Q: The target is a KfrA N-terminal DNA-binding domain-containing protein from Rhodospirillales, and the starting design is a 76-residue minibinder.

Target: MGKDVTQIIAAGTALETAGKPVNGTALRRALGGEGRPDALLRVWETHKQTQTARPAALGPLIEQALSALRQPLEQLAEASWTGASDGLAARARELEAQLREAEEELGATIDRYDRAGAHATARIADLESALAAAHNQHQAERQVLQDKVRVLEEQLTARDDERQTVRALADLLPMLQQAVAAHPPSPDGDGKTKRRRSRRAQTNKRTVGSPLLDAITASTAVGPSAAPP

Starting design: SDWRRAFRRIVEESSPEELEEAIVELFRELLSSGERLDVDEIIDFLRSIPDLPISDTRRLRIFRRLLRALRDSLAS

The two are predicted to dock like this:
């Protein structure tokens, strides 16, 4: 039904890399046309919010720190090697203090990374929970619809059975009419008794005849089961 | 140059728990080898930390420990 979060993020990243706008319609197109555009965009926007809150890339931070450390290290190494002992201890203490400050700043940066990671983990757990809930709701709705389809199919089958009965009776009517015409009633010796009973049976139309006969007559003009799908 | 081969071996063979200690010890060996501080080798070692196949937080912890090891070597 829906796409998982990883697939949505991959589609948005691909659009971004290609320099294309990332909107709900573009995400849906990239995902094969499935999913609601606003829901897809919401997942992408949440991802961008999380990405924006990420700490600065580690490589540039380390290069900046190394740039600041290179010259003091070279100066100390030169002074130590050449035996320029005056001020060597002062230079070492200054570099030691500089390194201590860098260690403290890295500690603060590590704390920020830990908090960002905890936040991202919590956010992922929330999204996974919401996705599971949406999936469960969809499955429940699908079951309700499947039950309705089953009931409607049973009703259609019953209606088709009724129509087949009416059609079968309508098909028999010309054959019965032809048989009556081919074998006229016997002349009256026994026929008077047969005529009286035949006449009584015809006058008993109230219980047998009108709705069924009307249905037979109407069925030659109406064939809803013959309609195409 | 020897540290580069050992560094690669540590990365390939160590668990993430063992990786940090092994890298710090290798750096201490680098700092204690030779007659003078080899600043180019120290900087190259520190530049290798962002490339480790571990989380950014672990990379930062290792880097911080390397700076502490460097500071300690200056006190001696």

How does the design sit?

A: Its third and fourth helices lie against a helical, leucine-rich surface of the target, with salt bridges accompanying the nonpolar contacts. All structures and substitution effects here are inferred from a model's predictions and its rating of the interface, not measured. Each trial modifies the reference, the best design so far, and is compared with it.

Q: What does the first trial change?

A: It combines D40Y and R68N. Binder Asp40, in helix 3, pairs with target Arg70 and lies near target Glu74; binder Arg68, in helix 4, pairs with target Glu103. Predicted affinity falls sharply, and the starting design remains the reference. The variant cannot be placed reliably, so its contacts are unknown, but removing two salt bridges is a plausible cause.

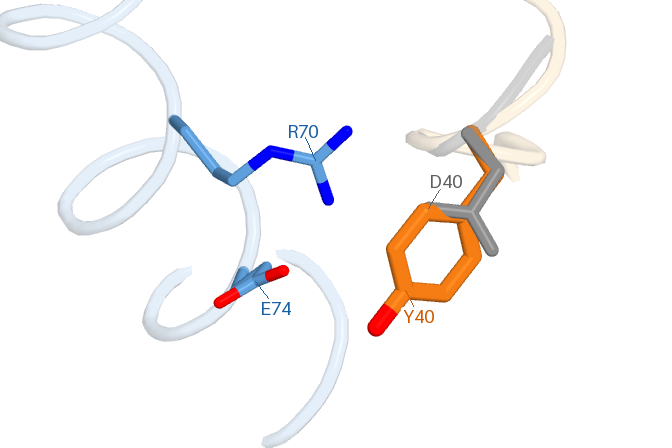
D40Y beside target Arg70 and Glu74, with the old side chain gray, the new one orange and target residues blue. Here and below, any dashes link polar atoms that lie close in one sampled model; the text counts only contacts that most of the models share.

Q: What about V39M with R71I?

A: Binder Val39, in helix 3, touches target Leu73 and Glu74. Binder Arg71, in helix 4, lies against target Glu96, Leu99 and Arg100 and forms a salt bridge with Glu103. The calculation strongly disfavors the pair and yields no dependable placement. Methionine may crowd the valine's site, or isoleucine may lack arginine's reach and charge.

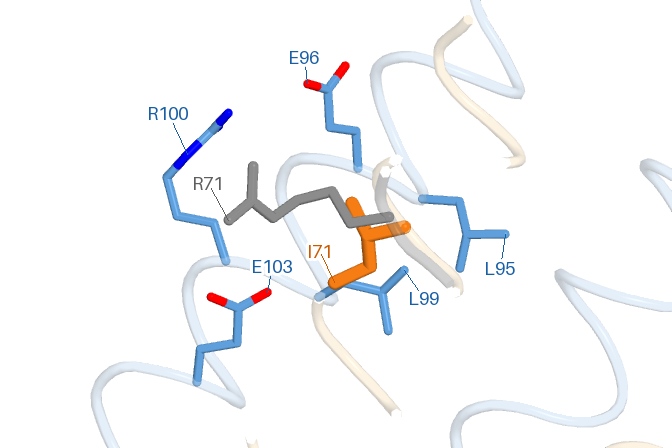
R71I with target Glu96, Leu99, Arg100 and Glu103.

Q: And L70I with R71M?

A: Alongside Arg71, this changes binder Leu70, which rests on target Leu73 and Leu99. The variant is a far poorer predicted binder, with uncertain contacts. Methionine is long but cannot form a salt bridge, and isoleucine branches closer to the backbone than leucine; either could matter.

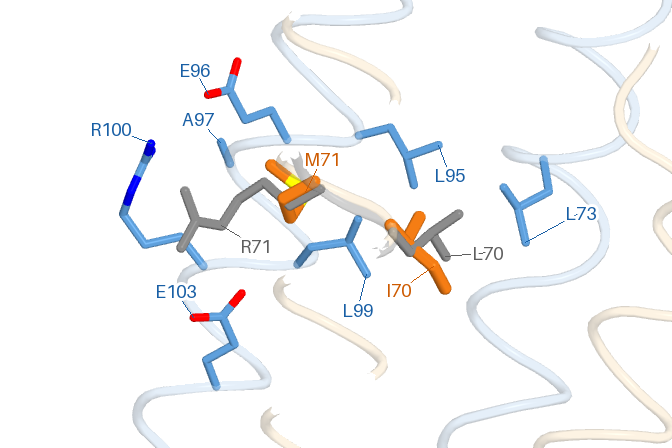
L70I and R71M with target Leu73, Leu99 and Glu103.

Q: How do R47K and R71V fare?

A: Binder Arg47, in helix 3, pairs with target Glu63 and touches Leu66, near the target's Arg70; binder Arg71 pairs with target Glu103. The predicted effect is strongly negative, leaving the arrangement unresolved. Lysine keeps the charge, so suspicion falls more on the short, neutral valine, though neither is tested alone.

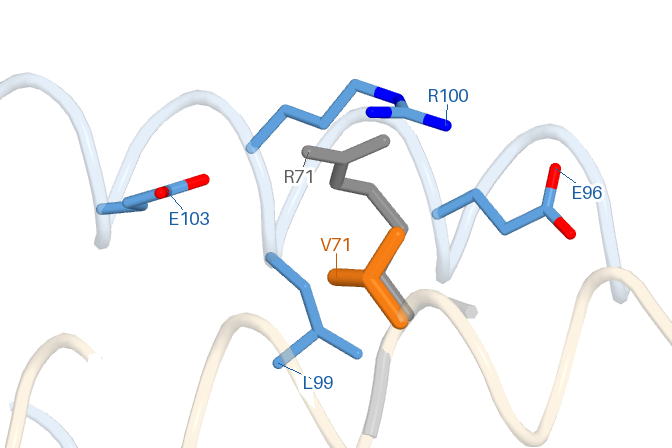
R71V among target Glu96, Leu99, Arg100 and Glu103.

Q: What happens with T57N and L74A?

A: Both are in helix 4. Binder Thr57 only grazes target Ile110, Tyr113 and Asp114, while binder Leu74 sits against target Leu76 and Leu95. The variant is far inferior by the score and has no trustworthy pose. Alanine probably cannot reach those leucines, although asparagine, a poor helix former, may contribute.

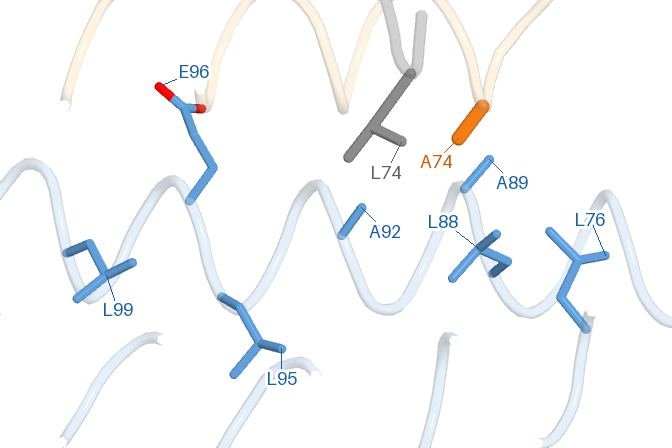
L74A with target Leu76, Ala92 and Leu95.

Q: What does L70F do alone?

A: It puts an aromatic ring where the binder's leucine meets target Leu73 and Leu99. Predicted affinity falls. The ring's contacts cannot be assigned with confidence, but since it is also nonpolar, the result suggests that size and shape matter here.

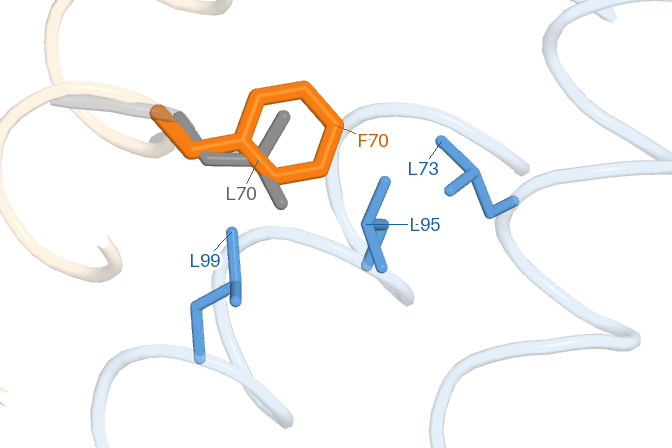
L70F near target Leu73, Leu95 and Leu99.

Q: And L67V together with L74Y?

A: Binder Leu67, in helix 4, contacts target Leu99, and binder Leu74 contacts target Leu76 and Leu95. This combination is heavily disfavored by the calculation, with no settled binding geometry. Valine could leave a gap, while tyrosine's bulk and hydroxyl may fit badly among leucines.

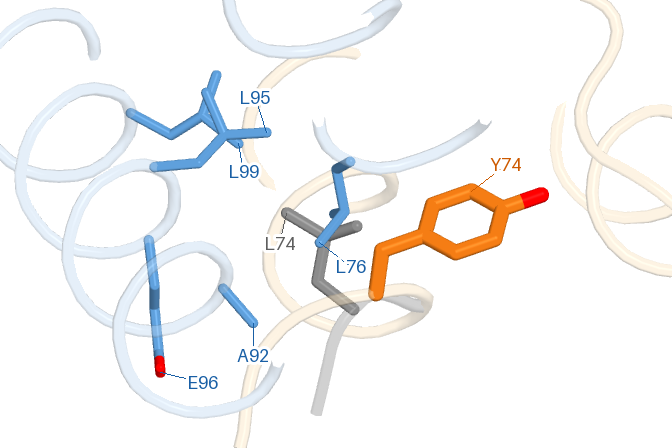
L74Y with target Leu76, Leu95 and Glu96.

Q: What comes of I43E with R68A?

A: Binder Ile43, in helix 3, leans on target Arg70, and binder Arg68 has a salt bridge and a backbone hydrogen bond with target Glu103. Predicted affinity drops steeply. Glutamate could in principle pair with target Arg70, but no reliable structure supports that. Lost nonpolar packing, the lost salt bridge or both may be responsible.

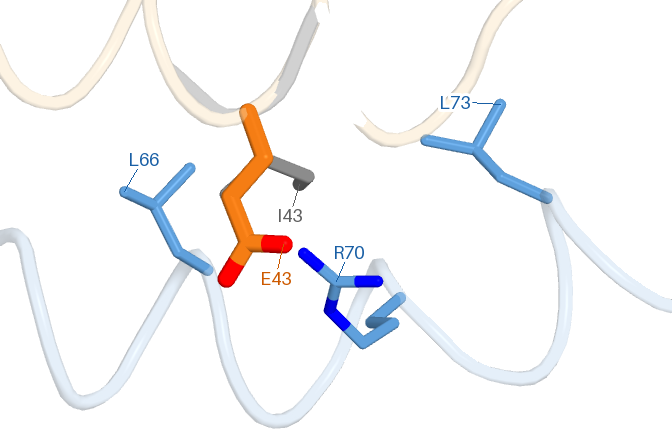
I43E beside target Leu66, Arg70 and Leu73.

Q: How about A75S?

A: Binder Ala75, near the end of helix 4, makes no consistent contact with the target. The predicted effect is positive, and this variant becomes the reference. Ser75 hydrogen-bonds to target Glu96, while binder Asp56 loses contact with target Leu58. The small hydroxyl probably helps by reaching a nearby carboxylate while adding little bulk.

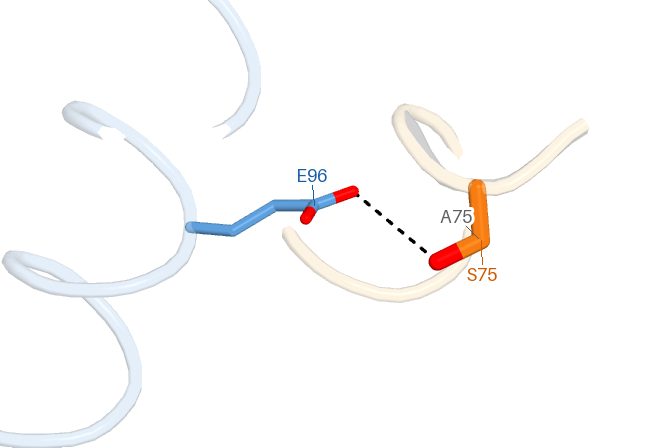
A75S with target Glu96.

Q: What does the charge reversal E35K do?

A: Binder Glu35 lies in a loop and just brushes target Trp81. Predicted affinity is essentially unchanged, so the substitution is not kept. Lysine makes the same glancing contact, suggesting that charge matters little at this peripheral spot.

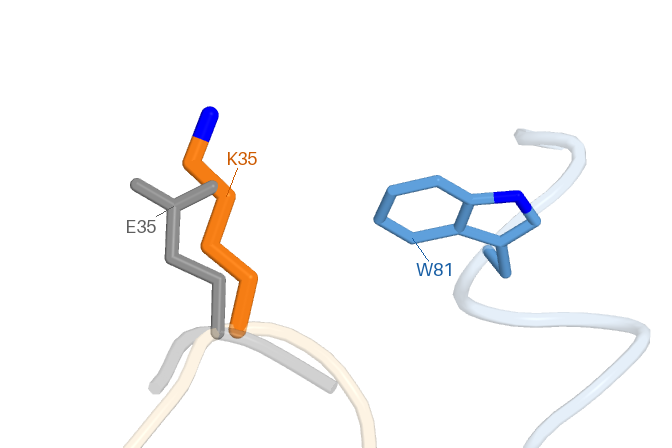
E35K with target Trp81.

Q: What about R71A with L74H?

A: In the reference, binder Arg71 still pairs with target Glu103, and binder Leu74 touches target Leu76, Leu95 and Glu96. The result is a much poorer predicted binder whose position is uncertain. Alanine removes reach and charge, and histidine brings polarity to a largely nonpolar patch; either could explain it.

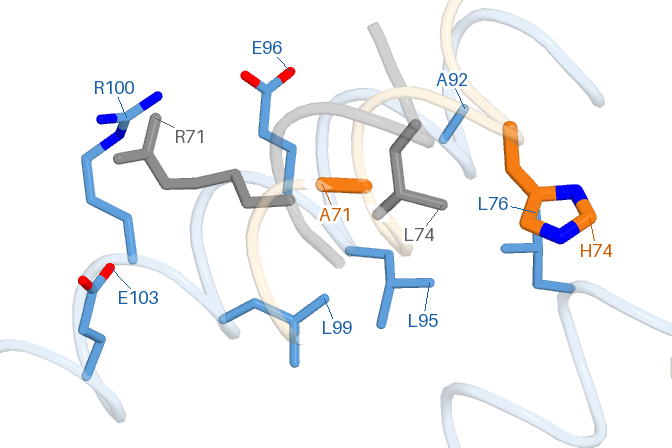
R71A and L74H with target Leu76, Leu95, Glu96 and Glu103.

Q: And R59N with L74G?

A: Binder Arg59, early in helix 4, touches target Leu58, while Leu74 covers its leucine patch at that helix's other end. The calculation strongly disfavors this pair, and the new contacts are unclear. Glycine offers no side chain and tends to loosen helices, a plausible cause that cannot be separated from R59N.

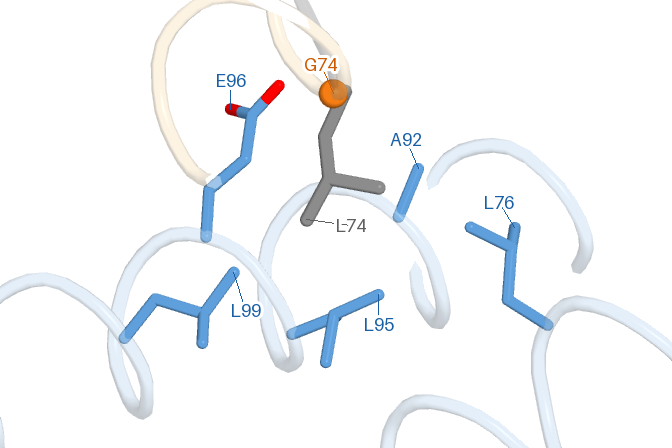
L74G with target Leu76, Leu95 and Glu96.

Q: How do F63E and L67D fare?

A: Binder Phe63, in helix 4, nestles against target Ile62, Leu66 and Leu106, and binder Leu67 against target Leu99. The predicted effect is large and negative, with no credible placement. Burying two carboxylates against nonpolar side chains would probably strip away their water without providing partners.

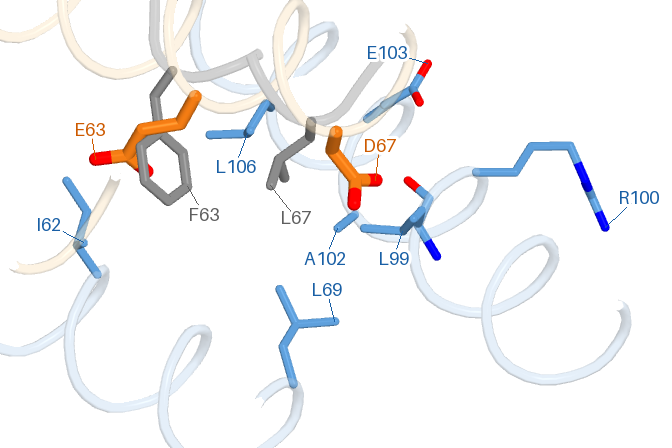
F63E and L67D with target Ile62, Leu99 and Leu106.

Q: What follows from R68Y with R71E?

A: Both binder arginines form salt bridges with target Glu103. By the score, the variant is greatly inferior. Its pose is unresolved, but it removes both positive partners and adds an acid that target Glu96 and Glu103 may repel.

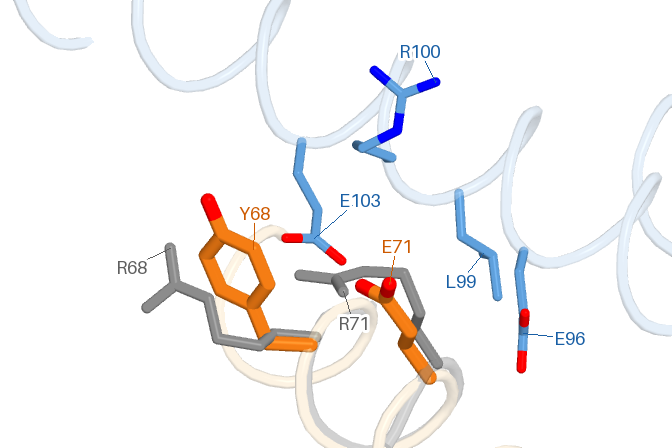
R68Y and R71E near target Glu96, Arg100 and Glu103.

Q: And R64H with L67M?

A: Binder Arg64, in helix 4, lies along target Glu103 and Leu106 and hydrogen-bonds to that glutamate's backbone; binder Leu67 meets target Leu99. Predicted affinity falls a long way, and no firm contacts emerge. Histidine may be too short for the hydrogen bond, or flexible methionine may pack less well.

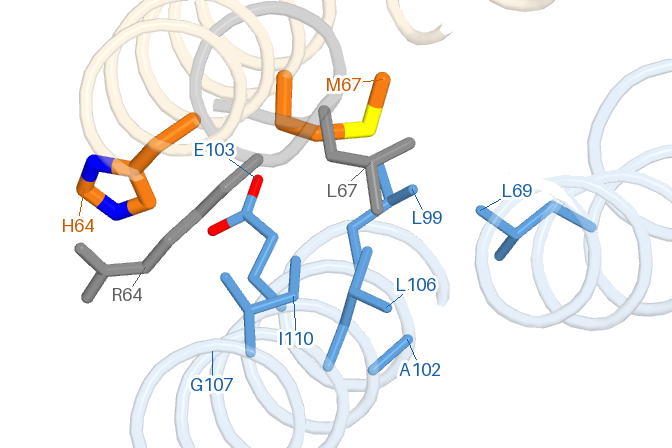
R64H and L67M with target Leu99, Glu103 and Leu106.

Q: What happens with F7Y and P50E?

A: Binder Phe7, in helix 1, has no persistent target contact, and binder Pro50, in helix 3, touches target Ile62. The calculation favors the pair, and both join A75S in the reference. Tyr7 stays out of the interface, while Glu50 keeps the Ile62 contact despite lying near the like-charged target Glu63. Binder Asp56 regains target Leu58, and binder Phe63 adds target Ala65. Replacing proline may let the helix settle better, but the local contacts do not explain the gain, and neither substitution is isolated.

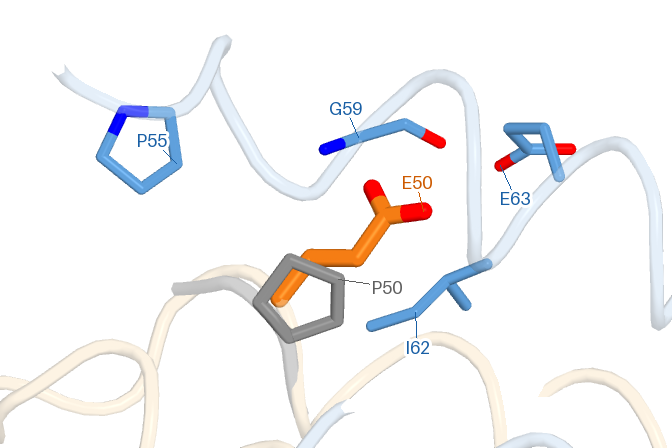
P50E with target Gly59, Ile62 and Glu63.

Q: What about T57V with R59A?

A: Binder Thr57 skims target Ile110, Tyr113 and Asp114, and binder Arg59 rests on target Leu58. Predicted affinity rises, and both substitutions enter the reference. Val57 now sits against target Tyr113, and Ala59 retains the Leu58 contact. Binder Ile49, Leu60 and Leu67 gain contacts with target Ile62, Leu61 and Leu69, respectively. Valine's methyl may suit the aromatic ring better than threonine's hydroxyl, and alanine may allow a closer approach, but their shares are unknown.

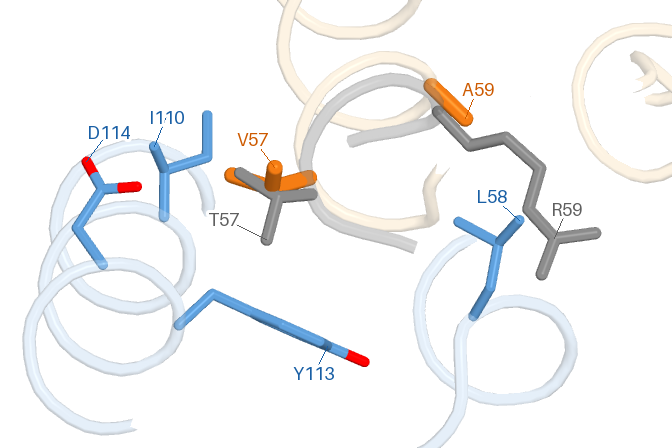
T57V and R59A with target Leu58, Ile110, Tyr113 and Asp114.

Q: Where does that leave the design?

A: The best overall carries F7Y, P50E, T57V, R59A and A75S. It is a far better predicted binder than the start, with a confidently modelled interface.

Final design: SDWRRAYRRIVEESSPEELEEAIVELFRELLSSGERLDVDEIIDFLRSIEDLPISDVRALRIFRRLLRALRDSLSS

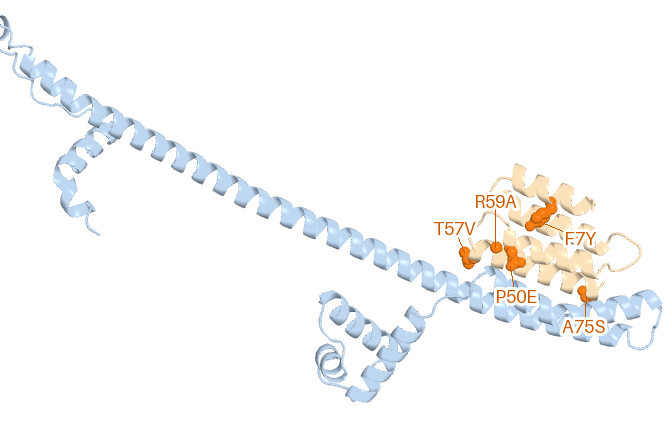
The final complex, with the target pale blue, the binder pale orange and side chains that differ from the start as orange spheres.

Q: What does this target want from a binder?

A: The predictions favor a nonpolar stripe along binder helix 4, formed by Leu60, Phe63, Leu67, Leu70 and Leu74, with Val39, Ile43 and Leu46 alongside on helix 3. They also favor keeping the long, positive Arg64, Arg68 and Arg71 around target Glu103. Binder Asp40, Arg47 and Arg61 supply opposite charges for target Arg70, Glu63 and Asp114. Some of these roles rest on modelled contacts alone, and most others on paired substitutions.

At the binder's edges, the predictions favor a small hydrogen-bonding residue at 75, compact nonpolar residues at 57 and 59 together, and glutamate for proline at 50, at least alongside Tyr7. They disfavor phenylalanine at 70, and combinations that put acids into the nonpolar face, replace Leu74 with tiny or aromatic residues, or remove the arginines around target Glu103.